An exposed β-strand poses a mixed chemical problem: its backbone amides and carbonyls need precisely placed hydrogen-bond partners, while the side chains around them need a complementary surface. The site on this target, a bacterial EthD family reductase, combines such a strand with a nearby loop bearing lysine, proline and phenylalanine. The binder is a 93-residue minibinder. All structures and outcomes here are computed, by modelling each interface and scoring it, and none is measured.

Target sequence: SGAEPTIVLNVLYNEPSDPDAFERYYAETHLPLVDKIAGISRAVLTKGLPGPDGSKPPFYRTAQIFFADAAQMAASMGSPEGAAA

Starting binder: MEYEVLFKNEEKQKKFDEIIKKFKETGEFNLSDEDLEDQIFAAVVYAYIVNLTDEDPNIIHLFPLGFGRYIVIENGKLYLVGDGFPFEIRIIN

Co-folded model of the target and the binder:
């Protein structure tokens, strides 16, 4: 049909041993690599915040990567750029 | 449609059931440091909750677990792609 379902790839990150190092890698290396991947229609990036009582968030960071359909996701993630990220 | 997640590990099964029960009763869930160390466990907890709350039939969710394994949410269906999972998903009906 003309209304193929959107694909959302959910990436979940646990708390890293060195959060500052992870954040530098994420911003300076990981995200630029992701930006080179053709066919991503939208990316929603989150960083968990402690609750009001200081409790840890369920995940340190999450990413939701949107693709127009399954074929596009396979092409994007199977590309050299997708493999590098 | 309602699903159950069946772990081979009984302690994981008990913890999963407690977390999901709490979520259904309160709308909140928490994962301990021990729960989060098991990345597959944490992912299936989250995917199960997303399946309970996301009703958009035009979105398919994938949760990659490594080695070609995915948890999939498609139009309210919750299922697995790949092999070698430490748990199963089964329809309750």
């Amino acid at each position: 049909s003309g209304a193929e379902p959107t694909i959302v790839l959910n990436v979940l990150y646990n708390e890293p041993s060195d959060p500052d190092a992870f954040e530098r890698y994420y911003a300076e290396t990981h995200l630029p690599l992701v930006d080179k991947i053709a066919g991503i229609s939208r990316a929603v990036l989150t960083k968990g915040l402690p609750g009001p009582d200081g409790s840890k968030p369920p995940f340190y960071r999450t990413a939701q990567i949107f693709f127009a359909d399954a074929a596009q996701m396979a092409a994007s993630m199977g590309s050299p750029e997708g493999a590098a990220a | 449609m309602e699903y159950e997640v069946l772990f081979k590990n009984e302690e994981k099964q008990k913890k999963f059931d407690e977390i999901i029960k709490k979520f259904k009763e309160t709308g909140e869930f928490n994962l301990s440091d021990e729960d989060l160390e098991d990345q597959i466990f944490a992912a299936v907890v989250y995917a199960y909750i997303v399946n309970l709350t996301d009703e958009d039939p035009n979105i398919i969710h994938l949760f990659p677990l490594g080695f070609g394994r995915y948890i999939v949410i498609e139009n309210g269906k919750l299922y697995l792609v790949g092999d070698g999972f430490p748990f199963e998903i089964r329809i309750i009906n």

In the starting model, binder residues 58 to 64, mostly in strand 2, run alongside the target strand and pair with the backbone of target T6, V8 and N10. Binder helices 2 and 3 and an adjoining loop meet target L12, N14, K56, P58 and F59. Every mutation is in the binder, and each variant is made from and compared with the current lead, initially the starting design.

The variant with F29Y and A43K comes out far ahead in the prediction and becomes the current lead. In helix 3, A43 only grazes target L12, whereas K43 hydrogen-bonds to its backbone and lies against both target L12 and F59. Lysine plausibly suits this spot by offering a hydrocarbon stem with a polar tip. Loop residue Y29 retains the contact with target P58, and its share of the gain cannot be separated.

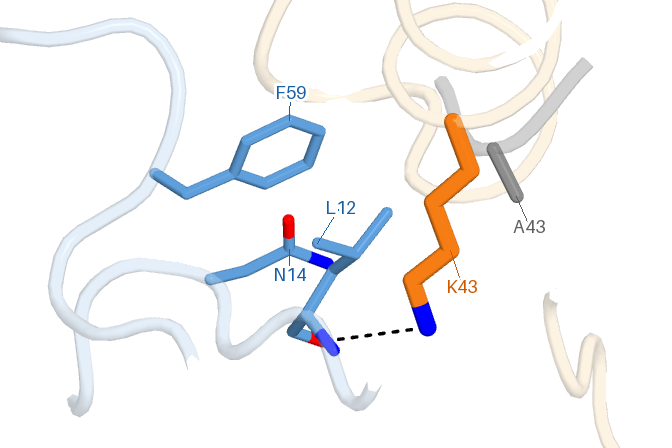
A43K beside target L12, N14 and F59, with the old side chain gray, the new one orange and target residues blue. Only one of the repeated predictions is pictured each time, with dashes for its possible hydrogen bonds; the text goes by what most predictions agree on, which may be fewer bonds.

With N58A and Y70V, predicted affinity is lower. Loop residue 58 keeps its backbone hydrogen bond to target T6, while position 70 in strand 3 loses a marginal contact with target L9. These small differences do not clearly explain the result.

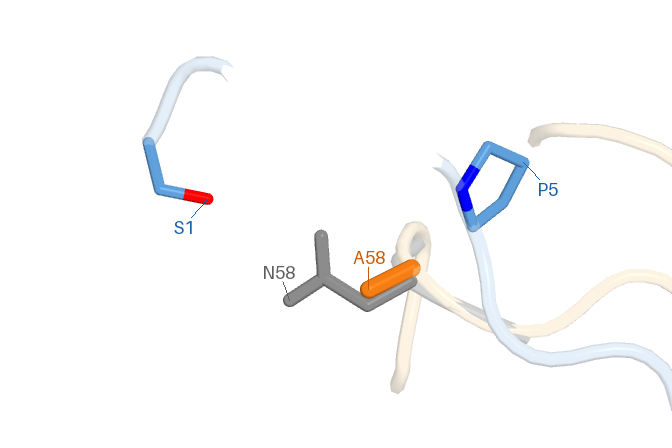
N58A, shown with target S1 and P5.

Combining I59L and F63Q in strand 2 scores far below the current lead. L59 reaches target T6 and F66 as well as V8, but Q63 lies against target L12 instead of N10. Binder L62 also loses its contact with target L9 and a hydrogen bond to N10. Removing the ring may loosen this end of the strand.

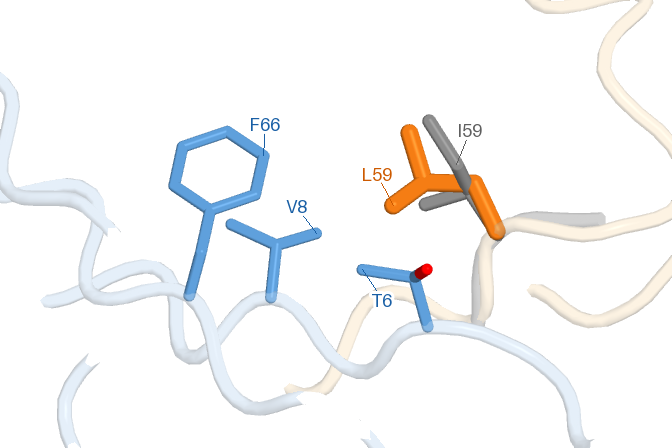
I59L with target T6, V8 and F66.

The Y29H and D33P variant ranks worse. Histidine still rests on target P58, while position 33 gives up a faint contact with target K56. A smaller ring, the loss of a negative charge near lysine, or proline's constraint on helix 2 could each contribute.

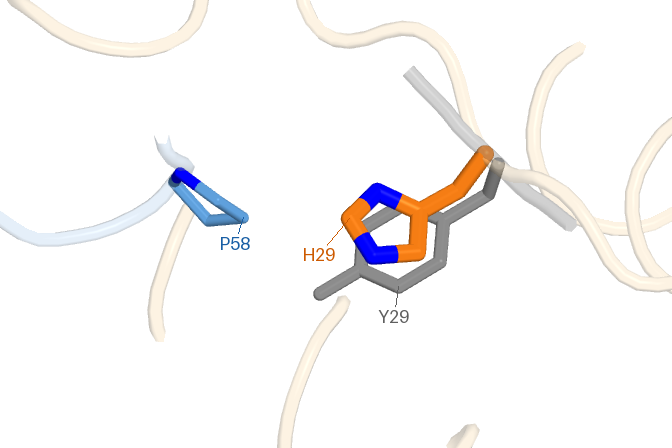
Y29H next to target P58.

When I59L is paired with L62R, predicted affinity falls sharply. L59 again broadens its contacts. R62 preserves the backbone hydrogen bonds and still meets target M73, but loses leucine's packing against target I7 and L9. A charged group is probably a poor match for these nonpolar neighbours, although I59L is also present in both large losses.

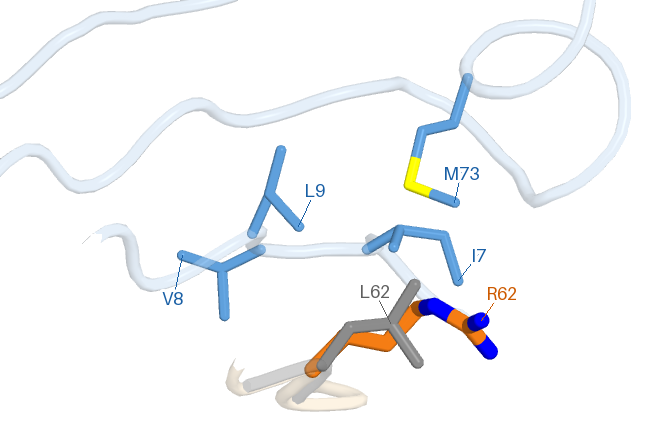
L62R among target I7, V8, L9 and M73.

K43L with N58Q comes out far behind in the prediction. L43 touches target L12 but has no side-chain donor for its backbone, and it no longer reaches target F59. Since Q58 keeps the backbone bond to target T6, the missing lysine is the likelier cause.

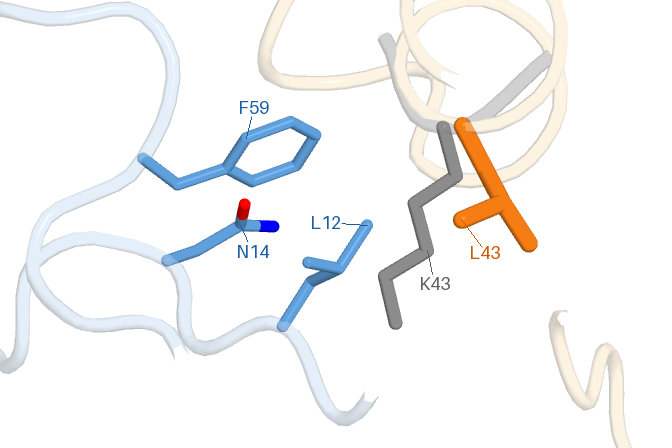
K43L with target L12, N14 and F59.

Predicted affinity is much lower with L36G and L62Q. In helix 2, glycine trades packing against target K56 and P58 for a backbone hydrogen bond to target N14. Q62 maintains strand pairing but loses target L9, and binder K43 loses its bond to target L12. Both mutations remove nonpolar surface, which may account for the decline.

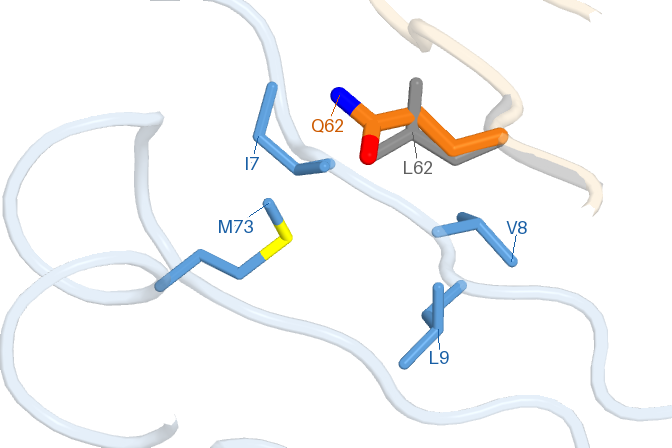
L62Q and target I7, V8, L9 and M73.

The helix 3 mutations K43R and Y46F together rank far worse. Arginine keeps the hydrogen bond and packing with target L12 but loses target F59, whereas F46 touches both, as tyrosine does. This suggests that the hydrogen bond at position 43 is not enough without a good side-chain fit.

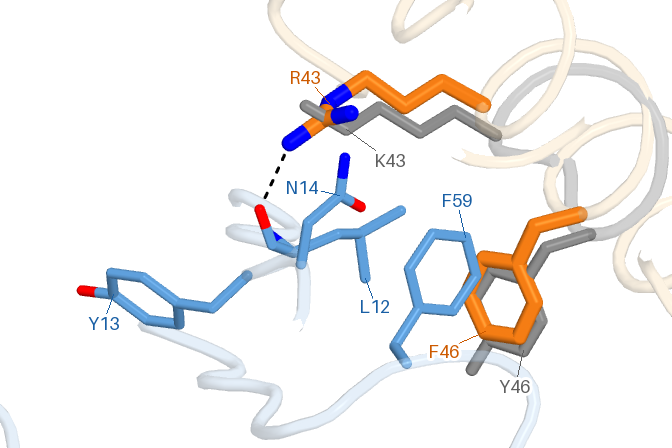
K43R and Y46F near target L12, Y13, N14 and F59.

With Y46F and I60A, predicted affinity rises, and this variant becomes the current lead, retaining Y29 and K43. F46 covers target L12 and F59 without a hydroxyl, which may suit that nonpolar patch. In strand 2, A60 keeps its contact with target P5 and its backbone bonds to target T6 and V8, although both it and binder L62 lose contact with target I7. The contacts alone do not explain the gain or assign it to either mutation.

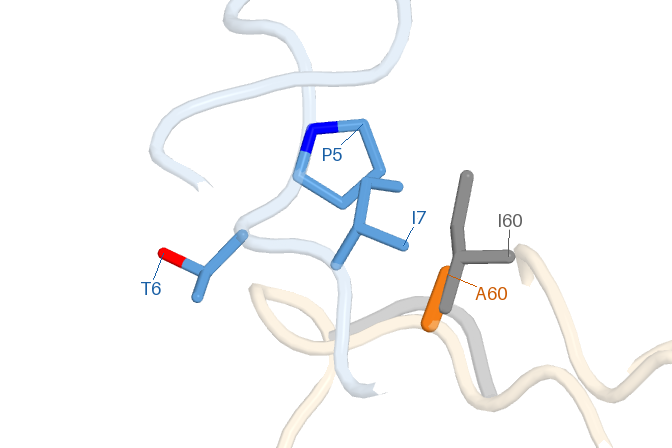
I60A alongside target P5, T6 and I7.

A variant carrying L62N and F63Y scores far below the new lead. N62 gains target L9 but loses one hydrogen bond to target N10, while Y63 adds target L12. Binder Y29 and L31 part from target P58, and binder H61 from target V8. The new contacts apparently do not compensate for these wider losses.

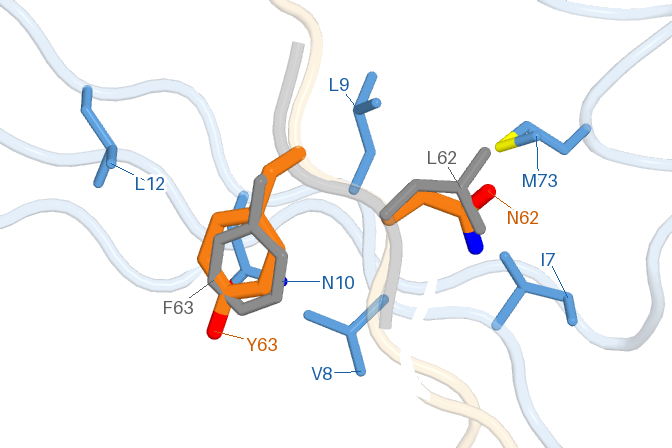
L62N and F63Y with target I7, V8, L9, N10, L12 and M73.

D33N together with F63L brings a large fall in predicted affinity. N33 hydrogen-bonds to target K56, and L63 still touches target N10. Among other rearrangements, however, binder L31 and L36 leave target P58, and binder K43 loses its bond to target L12. These shifts may matter, and leucine may cover the target asparagine less well than a flat ring does.

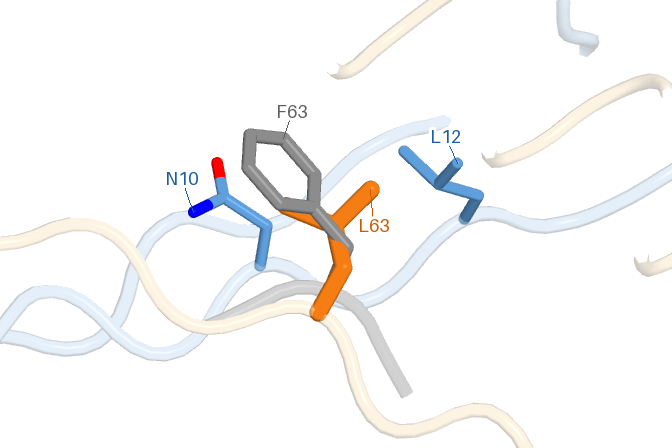
F63L beside target N10 and L12.

The K43Q and A60D variant ranks far worse. The model cannot place this binder reliably, so no new contacts can be described. Possible causes are the loss of lysine's fit against target L12 and F59 and the arrival of aspartate, a charged and poor strand former, beside target P5.

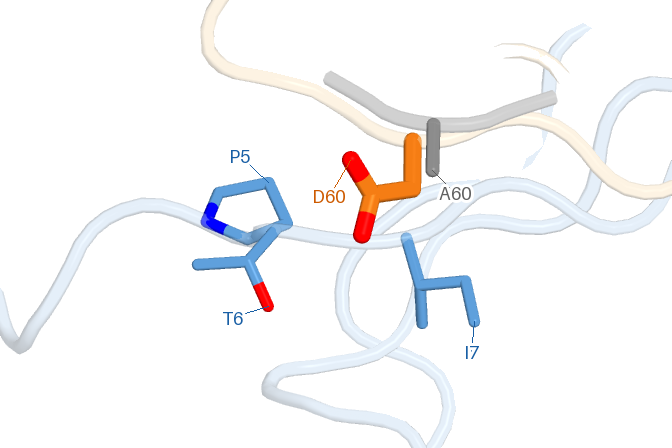
A60D with target P5, T6 and I7.

A42F plus L62Y comes out far behind in the prediction. In helix 3, F42 extends from target F59 to L12 and N14, while Y62 adds target I7 and L9. Yet hydrogen bonds from binder 43 to target L12 and from binder 62 to target N10 are lost, though strand pairing survives, and binder L31 and L36 leave target P58. The larger rings may push neighbouring groups out of position.

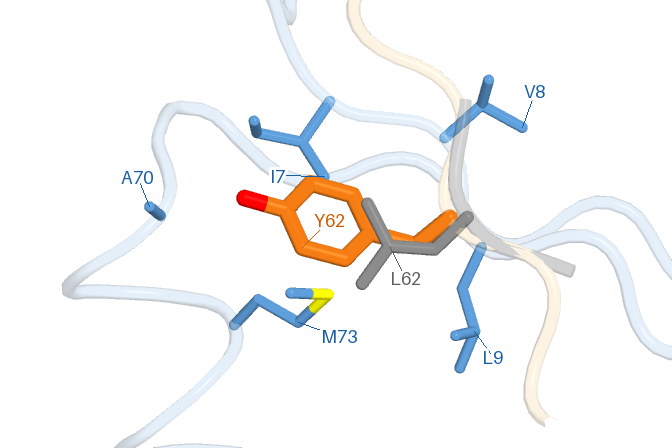
L62Y among target I7, V8, L9, A70 and M73.

For Q39L with F63T, predicted affinity is much lower. Loop residue 39 loses only a glancing contact with target N14. T63 hydrogen-bonds to target N10 and reaches target L12, but binder L62 loses a bond to N10, and binder K43 loses both its bond to L12 and its contact with target F59. The added polar interaction seems a poor exchange.

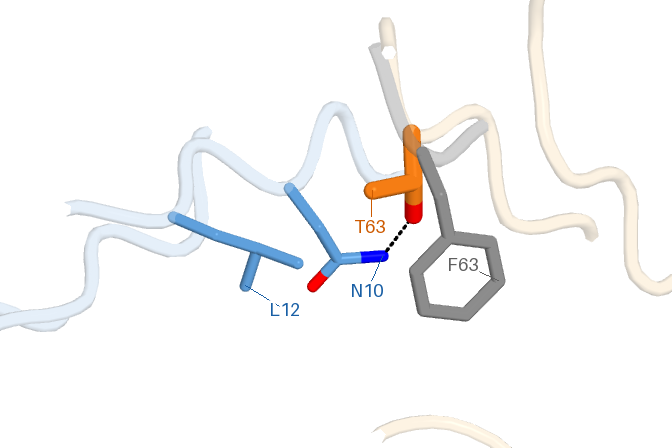
F63T next to target N10 and L12.

The H61Q and L62Y variant scores below the current lead. In strand 2, Q61 reproduces histidine's packing against target V8 and hydrogen bond to target N10. Y62 again reaches target I7 and L9, but binder N58 loses its bond to target T6, binder A60 leaves target P5, and binder L31 leaves target P58. Extra bulk at one end of the strand may lift the other.

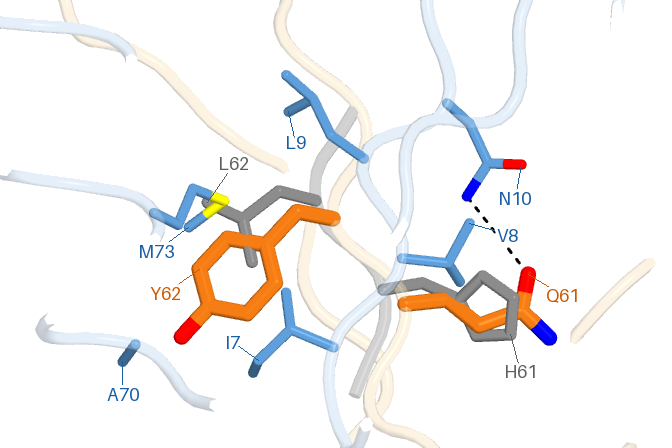
L62Y and H61Q with target I7, V8, L9, N10, A70 and M73.

On introducing A60W and P64T, predicted affinity falls steeply. Tryptophan regains target I7, while T64 exchanges proline's contact with target L9 for one with target V11 and a backbone bond to target N10. Binder Y29 and L31 both lose target P58, so the altered strand may seat the binder less well against the target loop.

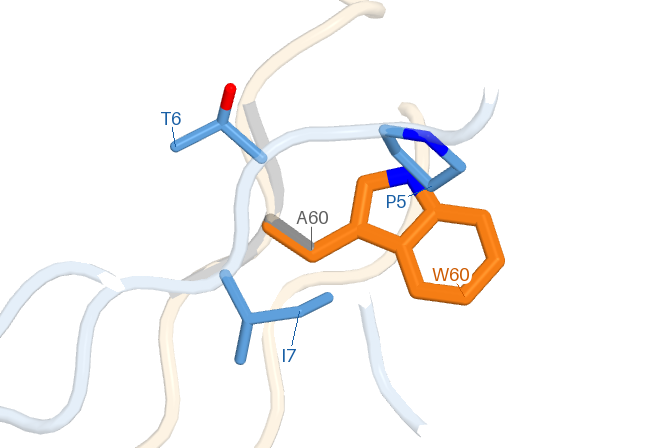
A60W beside target P5, T6 and I7.

F46L combined with H61Y ranks far worse. L46 still meets target L12 and F59, though without an aromatic face. Y61 stays against target V8 but lacks the hydrogen bond to target N10, and binder L62 also loses a bond to that residue. Poorer packing and poorer polar pairing are both plausible causes.

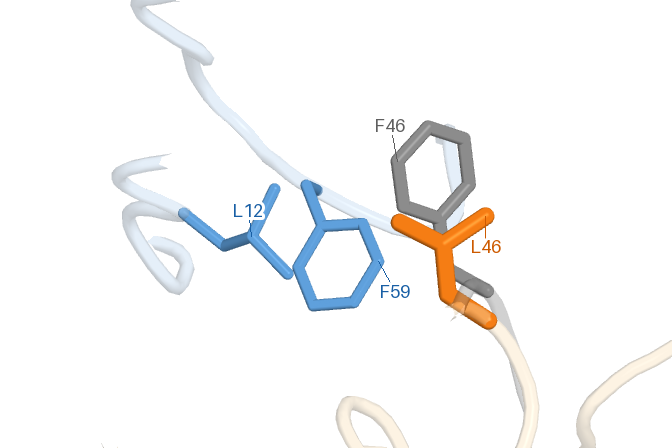
F46L with target L12 and F59.

The variant with A42M and F46Y comes out behind in the prediction. Both positions keep their partners, target F59 for M42 and target L12 and F59 for Y46, so the contacts offer no explanation. The result fits a preference for phenylalanine at 46, but methionine's bulk could equally be responsible.

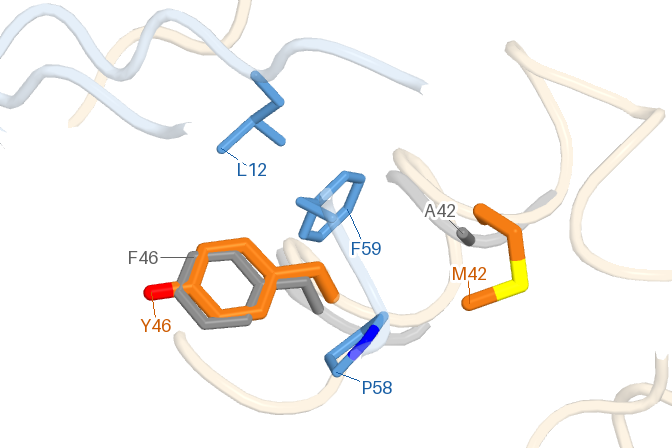
F46Y and A42M near target L12, P58 and F59.

Together, F46S and F63L score far below the current lead, and no dependable binding arrangement emerges. The mutations remove the ring facing target L12 and F59 and the ring covering target N10, which probably undermines the helix and strand contacts at once.

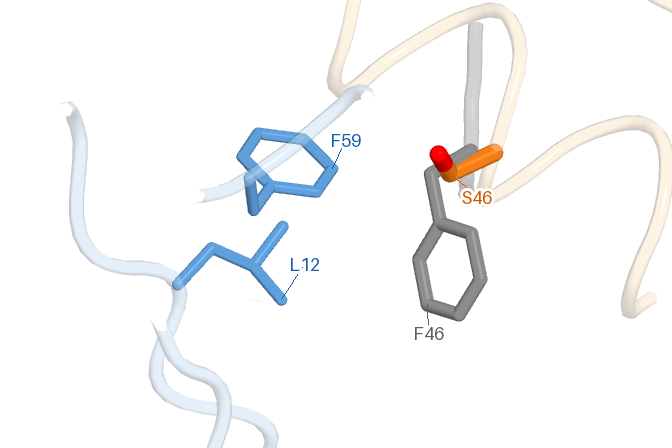
F46S, shown with target L12 and F59.

The best design overall carries F29Y, A43K, Y46F and I60A. It ranks far better than the starting design, and its interface is modelled with confidence.

Final binder: MEYEVLFKNEEKQKKFDEIIKKFKETGEYNLSDEDLEDQIFAKVVFAYIVNLTDEDPNIAHLFPLGFGRYIVIENGKLYLVGDGFPFEIRIIN

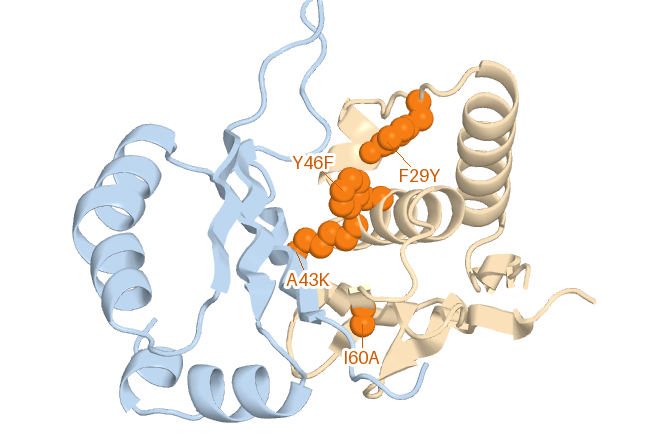
The whole final complex, with the target pale blue, the binder pale orange and the side chains that differ from the start as orange spheres.

The predictions favor a binder that pairs with the backbone of target T6, V8 and N10, through binder positions 58, 60 and 62, while also covering target L12, P58 and F59. Because mutations come in pairs, the preferences at individual positions are inferences. Along the binder strand, they point to a small alanine at 60 beside target P5, a side chain such as histidine at 61 that hydrogen-bonds to target N10, leucine at 62 against target M73, phenylalanine at 63 over target N10, and proline at 64 against target L9.

In helix 3, the predictions favor lysine at 43, which both bonds to the target L12 backbone and touches target F59, flanked by a small residue at 42 and an aromatic ring, probably best as phenylalanine, at 46. Binder Y29, L31 and L36 supply nonpolar cover for target P58. The changes to avoid, by these predictions, are replacing K43, putting polar or bulky residues at 60 or 62, enlarging position 42, and removing the rings at 46 or 63. Extra local contacts repeatedly fail to raise predicted affinity when they come with lost hydrogen bonds to target N10 and L12 or lost cover over target P58.